# Antibody variants against a Mapvirus VRR-NUC domain-containing protein

The antibody Fv covered a mixed surface on the Mapvirus VRR-NUC domain-containing protein: a loop bearing an arginine, the helix that follows it, and a neighbouring strand rich in hydrophobic side chains. All structures and changes in binding described here were predicted by computation, and none was measured.

Target sequence: MQPEARIGQKIRKYLEDDLGAFVFKVHGGPQMMAGLPDLIACYRGTFWGIEVKQPGQRPTPRQEWVHSMIKRAGGSVIVATCVEDVSSVIYDPV

Starting Fv: VH: QVQLVQSGAEVKKPGSSVKVSCKASGGDFDHYWYSWVRQAPGQGLEYLGEVHLFFRITNYNKKFKGRVTITADKSTSTAYMELSSLRSEDTAVYYCARGWVGPQKEGTNIAYWGQGTMVTVSS VL: DVVMTQSPLSLPVTLGQPASISCRSSQSLVDEYGDILLNWFQQRPGQSPRRLIYKASNRASGVPDRFSGSGSGTDFTLKISRVEAEDVGVYYCMQGLLPPDTFGQGTKLEIK

A model of the two together, with the target as the first chain:
């Protein structure tokens, strides 16, 4: 199992089991928009994109564009290397 | 119009620290990459690291082994780079750069450069 | 780290003639969506670098059309169709795919 996939599974469990969020895992394909986050979640009426990366990596240009569109539409995006990267943002709302 | 204005030249002793500022204008400050790149006299360009406030990402070149700290302050639209435990080989011009990466034209993580800040480390 | 290798390191050119600068990366610069994360910068004497080309072949705003970029995978080329006096300086390629960002050694362009 790829390290990012393992991280993604832990994040999905946290979102679903601990927060009760609706979570959709994005699988790439020829009919899917390029650059979508790895996970899409809805929590307390907010759209969340979760991009899973290994430490020291950054989103691709396509991912950055989609992330910026999500923010401009009123949603939120997290680039996460671990569950704490997600829990520190969603659990502690600003 | 993008402008990046850096703090003035500094002369430092070995073992001390320097903190260079980079004030940005134009656009939403927290929606851009702010990168730091240095150039020793007569030498090429060397990446130090970057920050993006919206993505909450800070990346460092591991060559510097934790001597580099990069931060940003949205309220003043200013990015900072601090280099500690200075050595004579750290003498260089330090540049900040701003970029935005995307599928549209002009998207790159390093697009606009500040004027540079000369840091001289001498004993 | 991704190693970027430029050639030549010194490029004397007759005014009005073409110039070509090569850049090779130690690994592919193509991301999972097919974008090529190779950039070119120009540094005129005494000035900060400025962006010329992004994503291997796209000219940045305000860059004259005599500059062009090409290449794919690991081999890239910057061309100047007709060198002008203002083109004197050092040219750098940079990869932005895998942090840390890395630069070629630079190519110093001079007028003969």
């Amino acid at each position: 199992m790829q390290p990012e996939a393992r991280i993604g599974q832990k994040i999905r469990k946290y979102l679903e089991d601990d927060l009760g969020a609706f979570v959709f895992k994005v699988h790439g394909g020829p009919q899917m928009m390029a650059g979508l986050p790895d996970l899409i979640a809805c929590y307390r009426g907010t759209f969340w994109g979760i991009e899973v990366k290994q430490p020291g990596q950054r989103p691709t240009p396509r991912q950055e564009w989609v992330h910026s569109m999500i923010k401009r539409a009123g949603g939120s995006v997290i680039v996460a290397t671990c569950v704490e990267d997600v829990s520190s943002v969603i659990y502690d709302p600003v | 119009q993008v402008q990046l204005v850096q703090s003035g030249a500094e002369v430092k002793k070995p073992g001390s620290s320097v903190k260079v500022s980079c004030k940005a204008s134009g656009g939403d400050f927290d929606h851009y990459w702010y990168s730091w790149v240095r150039q020793a006299p007569g030498q090429g360009l060397e990446y130090l690291g970057e920050v993006h406030l919206f993505f909450r990402i800070t990346n460092y070149n591991k060559k510097f082994k934790g001597r580099v700290t990069i931060t940003a302050d949205k309220s003043t639209s200013t990015a900072y780079m601090e280099l500690s435990s200075l050595r004579s080989e750290d003498t260089a011009v330090y540049y900040c750069a701003r970029g935005w990466v995307g599928p549209q034209k002009e998207g790159t993580n390093i697009a606009y450069w500040g004027q540079g800040t000369m840091v001289t480390v001498s004993s | 780290d991704v190693v970027m290798t430029q050639s030549p390191l010194s490029l004397p050119v007759t005014l009005g003639q073409p110039a070509s600068i090569s850049c090779r990366s130690s690994q592919s610069l193509v991301d999972e969506y097919g974008d090529i994360l190779l950039n070119w910068f120009q540094q005129r004497p005494g000035q900060s670098p400025r962006r010329l080309i992004y994503k291997a072949s796209n000219r940045a705003s305000g860059v004259p059309d005599r500059f062009s970029g090409s290449g794919s995978g690991t081999d890239f080329t910057l061309k100047i169709s007709r060198v002008e006096a203002e083109d004197v300086g050092v040219y750098y390629c940079m990869q932005g795919l895998l942090p840390p960002d890395t630069f070629g050694q630079g190519t110093k362009l001079e007028i003969k």

Residues are numbered sequentially along each chain, not by an antibody scheme. Each variant was compared with the parent, the best design up to that point.

## 1. Heavy-chain E50→V and F55→V

Heavy-chain E50→V and F55→V together ranked worse than the parent. In CDR-H2, E50 had formed a salt bridge with target R58, while F55 had rested against target E64, H67 and V79. The variant could not be placed reliably. Valine offers neither the charge nor the reach for those contacts, though either loss could have been responsible.

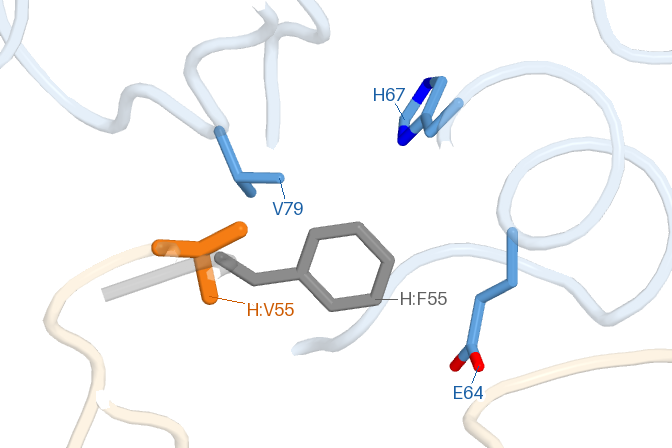
Heavy-chain F55→V laid onto the parent's pose, with the old side chain gray, the new one orange, and target E64, H67 and V79 blue. The close-ups each come from a single predicted structure, whose polar contacts are dashed; the discussion ignores those that don't recur across predictions.

## 2. Light-chain E32→H

Light-chain E32→H was predicted to be deleterious. This CDR-L1 glutamate had only grazed target T60 and Q63, and the variant's binding mode was uncertain. Such light contacts did not explain the drop.

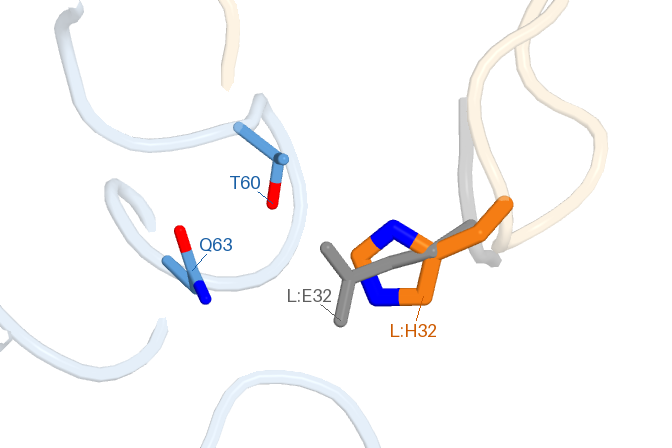
Light-chain E32→H beside target T60 and Q63.

## 3. Heavy-chain D28→Q

Heavy-chain D28→Q scored about level with the parent and was not kept. Neither residue at this CDR-H1 position made a persistent contact with the target, which fitted the neutral result.

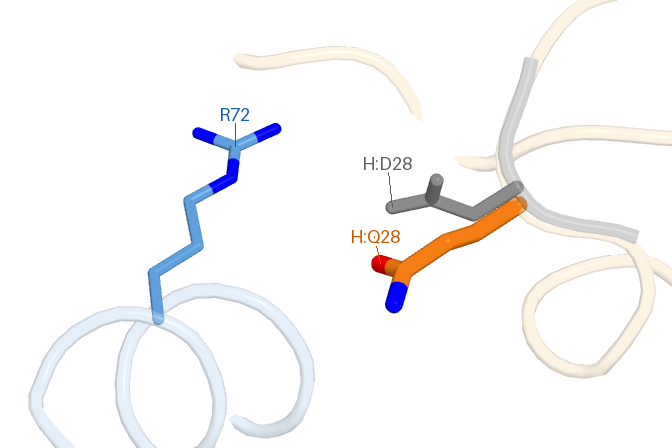
Heavy-chain D28→Q with target R72.

## 4. Heavy-chain N109→G and light-chain D35→S

The variant carrying heavy-chain N109→G and light-chain D35→S scored below the parent. N109 in CDR-H3 had merely brushed target R58, whereas D35 in CDR-L1 had formed a salt bridge with target R62. No dependable complex was obtained. The lost charge or the added flexibility of glycine may have mattered, but the two were not separated.

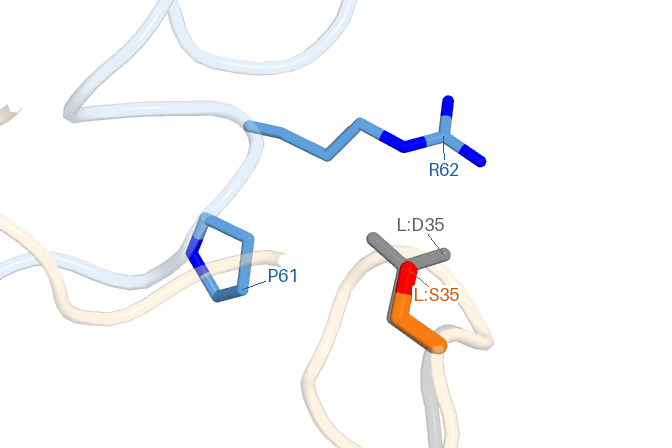
Light-chain D35→S laid onto the parent's pose, near target P61 and R62.

## 5. Heavy-chain E50→G and light-chain Y33→H

Combining heavy-chain E50→G with light-chain Y33→H was predicted to be deleterious. Glycine removed an acidic partner of target R58. Y33 in CDR-L1 had lain against target A34, G35, T60, R62 and Q63 and hydrogen-bonded to the G35 backbone. With the new pose unresolved and both sites changed, neither mutation could be blamed alone.

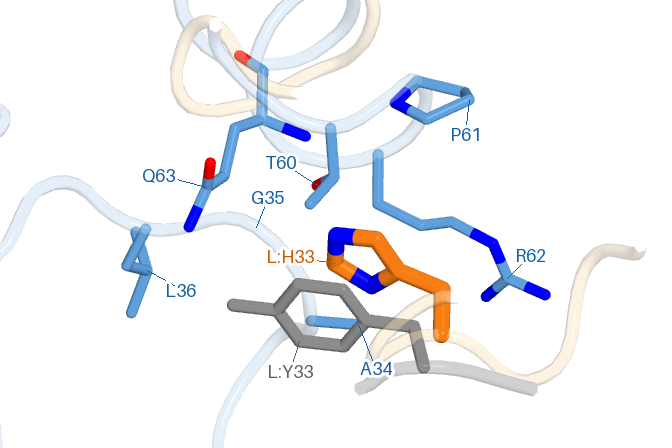
Light-chain Y33→H laid onto the parent's pose, among target residues including A34, G35, T60, R62 and Q63.

## 6. Heavy-chain F54→S and I57→V

With heavy-chain F54→S and I57→V, the Fv ranked worse. In CDR-H2, F54 had contacted target K71 and V77, and I57 had met target V79. The variant lacked a trustworthy pose. Both replacements were smaller, so together they probably covered less of the hydrophobic strand.

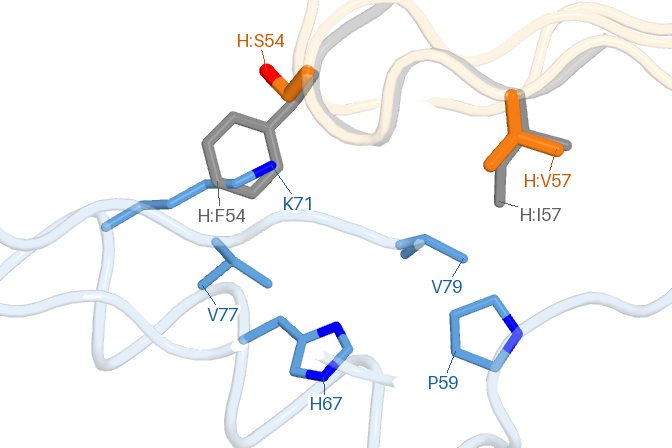
Heavy-chain F54→S and I57→V with target P59, H67, K71, V77 and V79.

## 7. Heavy-chain P103→Y and light-chain D31→Q

Heavy-chain P103→Y plus light-chain D31→Q scored below the parent. P103 in CDR-H3 had leaned on target W65, and D31 in CDR-L1 on target T60. Larger side chains may have fitted poorly, or losing proline may have loosened CDR-H3, but the modelled complex was too uncertain to say.

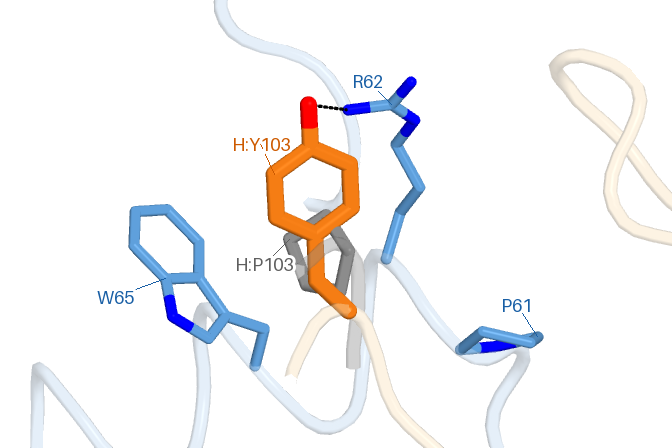
Heavy-chain P103→Y near target P61, R62 and W65.

## 8. Heavy-chain F55→Y

Heavy-chain F55→Y ranked far better, and this variant became the parent. Tyrosine preserved the ring's contacts with target E64, H67 and V79, reached target P59, and added a hydrogen bond to H67. Heavy-chain E50 also gained packing against target R58. The site apparently suited an aromatic ring with a polar tip, able to cover nonpolar surface while pairing with the histidine.

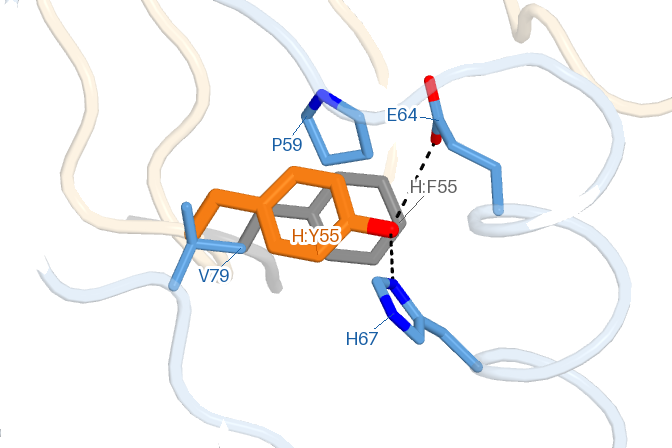
Heavy-chain F55→Y with target P59, E64, H67 and V79.

## 9. Light-chain D35→Y

Light-chain D35→Y scored below the new parent. There, D35 had made only glancing contact with target P61 and R62. Tyrosine settled against P61, while heavy-chain F54 gained contact with target S76 and light-chain E32 with target T60. The extra packing did not pay off, perhaps because a negative charge near R62 was worth more.

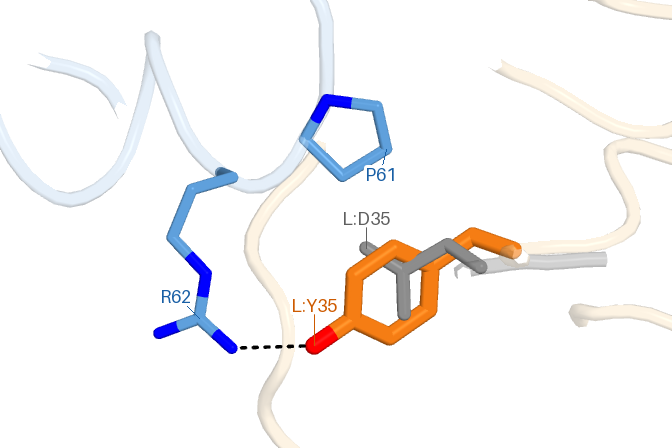
Light-chain D35→Y beside target P61 and R62.

## 10. Heavy-chain V101→E

Heavy-chain V101→E was predicted to be neutral and was not carried forward. The CDR-H3 valine had touched target P61 and E64, whereas glutamate found no lasting partner. That packing therefore seemed dispensable.

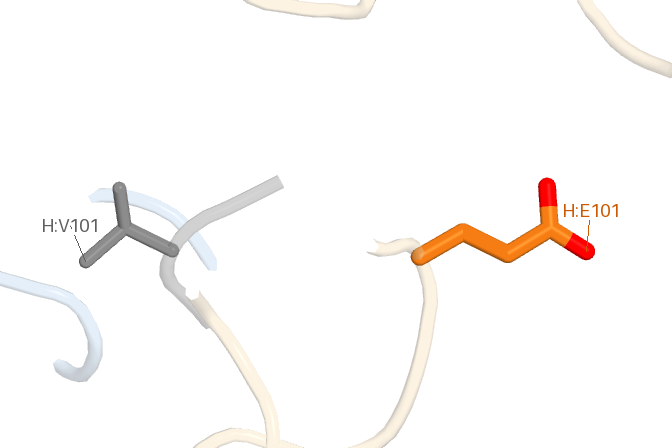
Heavy-chain V101→E, with the parent laid onto the variant's pose.

## 11. Heavy-chain N109→D

Heavy-chain N109→D ranked about the same, leaving the parent in place. Where asparagine had skimmed target R58, aspartate packed against it and formed a salt bridge. Light-chain E32 gained contact with target T60, and heavy-chain N59 lost contact with target G56. R58 already had acidic partners, so another may have added little.

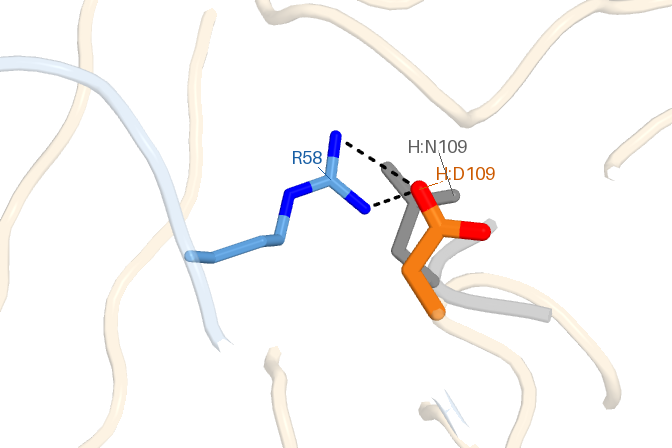
Heavy-chain N109→D beside target R58.

## 12. Light-chain L37→F

Light-chain L37→F scored far below the parent. This CDR-L1 leucine had sat against target P61, and the variant gave no credible placement. A rigid, bulkier ring probably could not fit the space beside the proline.

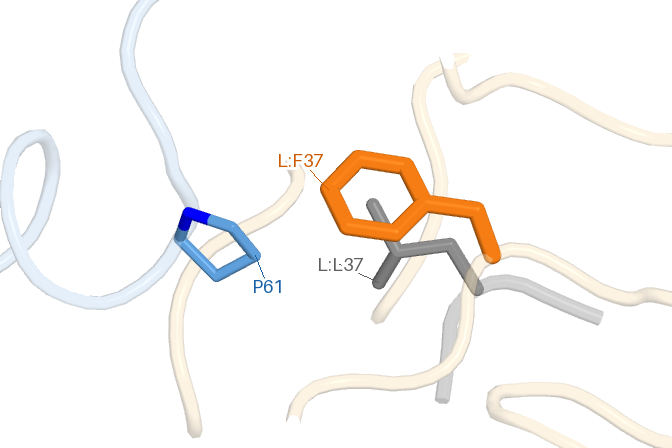
Light-chain L37→F beside target P61.

## 13. Heavy-chain Y55→R

Heavy-chain Y55→R was predicted to be strongly deleterious. Tyrosine had contacted target P59, E64, H67 and V79 and hydrogen-bonded to H67. With arginine, the binding mode was unresolved. Although E64 offered an opposite charge, a flexible cation seemed a poor substitute for the aromatic ring.

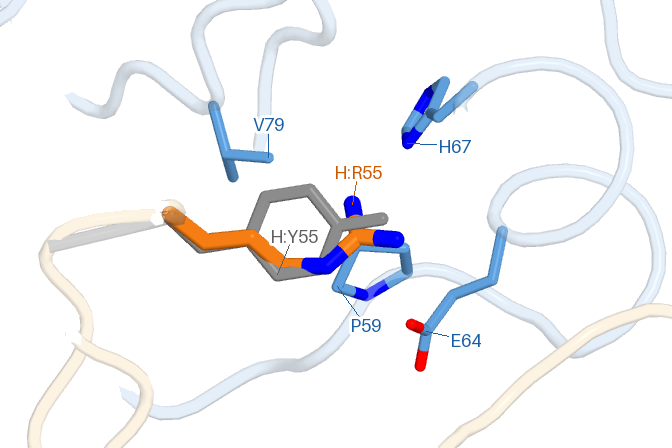
Heavy-chain Y55→R laid onto the parent's pose, with target P59, E64, H67 and V79.

## 14. Heavy-chain K105→P and light-chain P99→V

Heavy-chain K105→P with light-chain P99→V scored above the parent, and both were carried forward. In CDR-L3, P99 had scarcely reached target G56 and R58. Valine packed against both and made a backbone-to-backbone hydrogen bond with G56, plausibly using the amide hydrogen that proline lacks.

Neither residue at heavy-chain 105 held a consistent contact here, but proline might have stiffened CDR-H3, so the gain belonged to the pair. Elsewhere, heavy-chain F54 and Y55 gained packing with target S76 and V77, respectively. Heavy-chain E50 and N59 lost packing with target R58 and G56, as did light-chain Y33 with target G35.

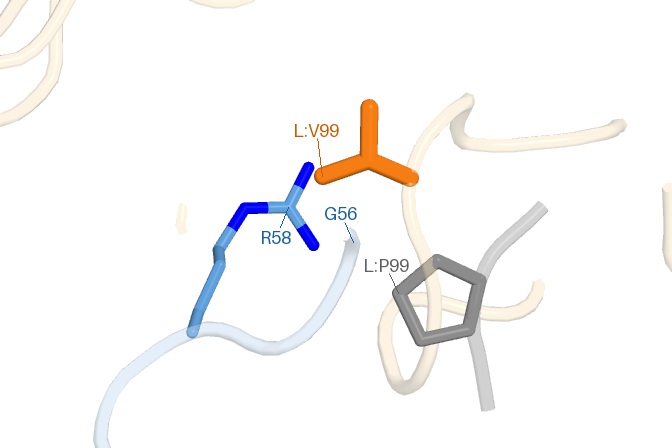
Light-chain P99→V with target G56 and R58.

## 15. Heavy-chain D30→S

Heavy-chain D30→S ranked alongside the parent and was not retained. Serine gave up the salt bridge to target K71, and heavy-chain D28 lost its own, but heavy-chain H31 gained a hydrogen bond to that lysine. The heavy-chain packing shifts of the previous variant also reversed. These CDR-H1 salt bridges appeared to be replaceable.

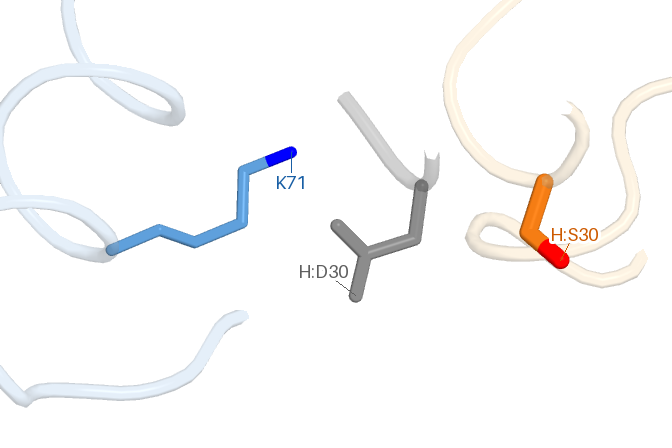
Heavy-chain D30→S near target K71.

## 16. Heavy-chain R56→L

Heavy-chain R56→L ranked worse than the parent. Both side chains at this CDR-H2 position lay against target V89, so the contacts left the result unexplained. Arginine's length or polar end may have contributed.

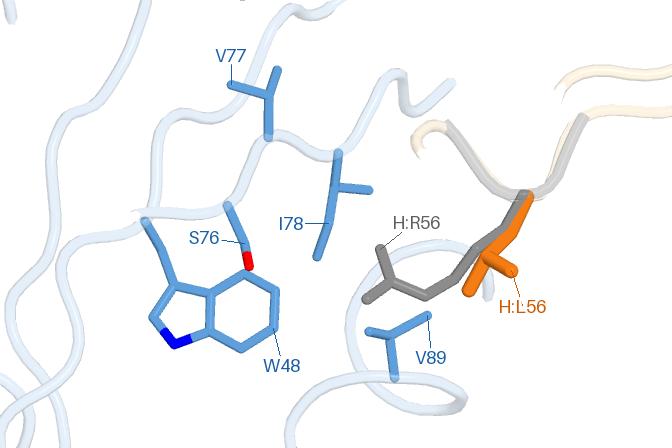
Heavy-chain R56→L with target W48, S76, V77, I78 and V89.

## 17. Light-chain Y33→D

Light-chain Y33→D was predicted to be beneficial and was kept. Tyrosine had spread across target A34, T60, R62 and Q63, with a hydrogen bond to the G35 backbone. Aspartate contacted just T60 and R62 and hydrogen-bonded to T60, while light-chain E32 gained a hydrogen bond to target Q63. A small acid probably suited this polar patch, with its nearby arginine, better than a broad ring did.

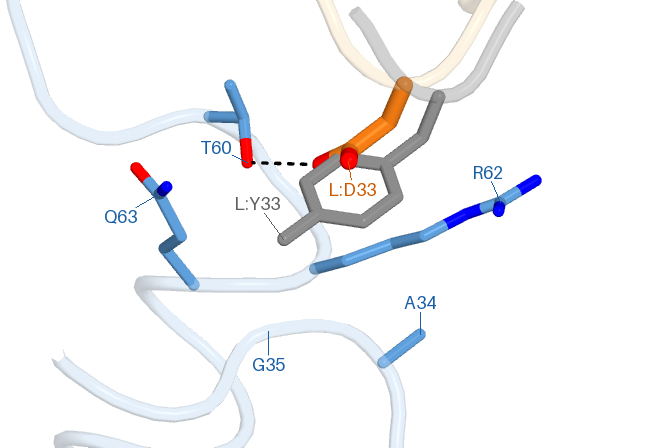
Light-chain Y33→D with target A34, G35, T60, R62 and Q63.

## The final design

Variant 17 was the best overall and ranked far better than the start, with a confidently predicted interface. It carried heavy-chain F55→Y and K105→P and light-chain Y33→D and P99→V. In this complex, heavy-chain P105 also touched target W65.

Final Fv: VH: QVQLVQSGAEVKKPGSSVKVSCKASGGDFDHYWYSWVRQAPGQGLEYLGEVHLFYRITNYNKKFKGRVTITADKSTSTAYMELSSLRSEDTAVYYCARGWVGPQPEGTNIAYWGQGTMVTVSS VL: DVVMTQSPLSLPVTLGQPASISCRSSQSLVDEDGDILLNWFQQRPGQSPRRLIYKASNRASGVPDRFSGSGSGTDFTLKISRVEAEDVGVYYCMQGLLVPDTFGQGTKLEIK

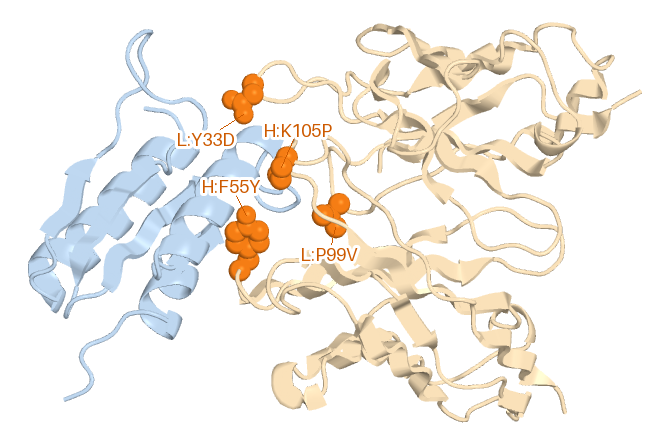
The final complex, with the target pale blue, the binder pale orange, and side chains that differ from the start as orange spheres.

## What this target wants from a binder

The predictions most clearly favored tyrosine at heavy-chain 55, spanning the helix and strand and hydrogen-bonding to target H67. They also favored leucine at light-chain 37 against target P61, arginine at heavy-chain 56, and an acidic CDR-L1, with light-chain E32, D33 and D35 near target T60 to Q63. Light-chain V99, against target G56 and R58, was favored together with heavy-chain P105.

Target R58 remained paired with heavy-chain E50 and light-chain D101, heavy-chain F54 and I57 covered the strand, and heavy-chain P103 met target W65. These looked worth preserving, although D101 was never varied and the others changed only in double mutants.

The predictions argued against arginine at heavy-chain 55 and against aromatic bulk at light-chain 35 or 37. Adding a salt bridge to target R58, or giving up those to target K71, made little difference.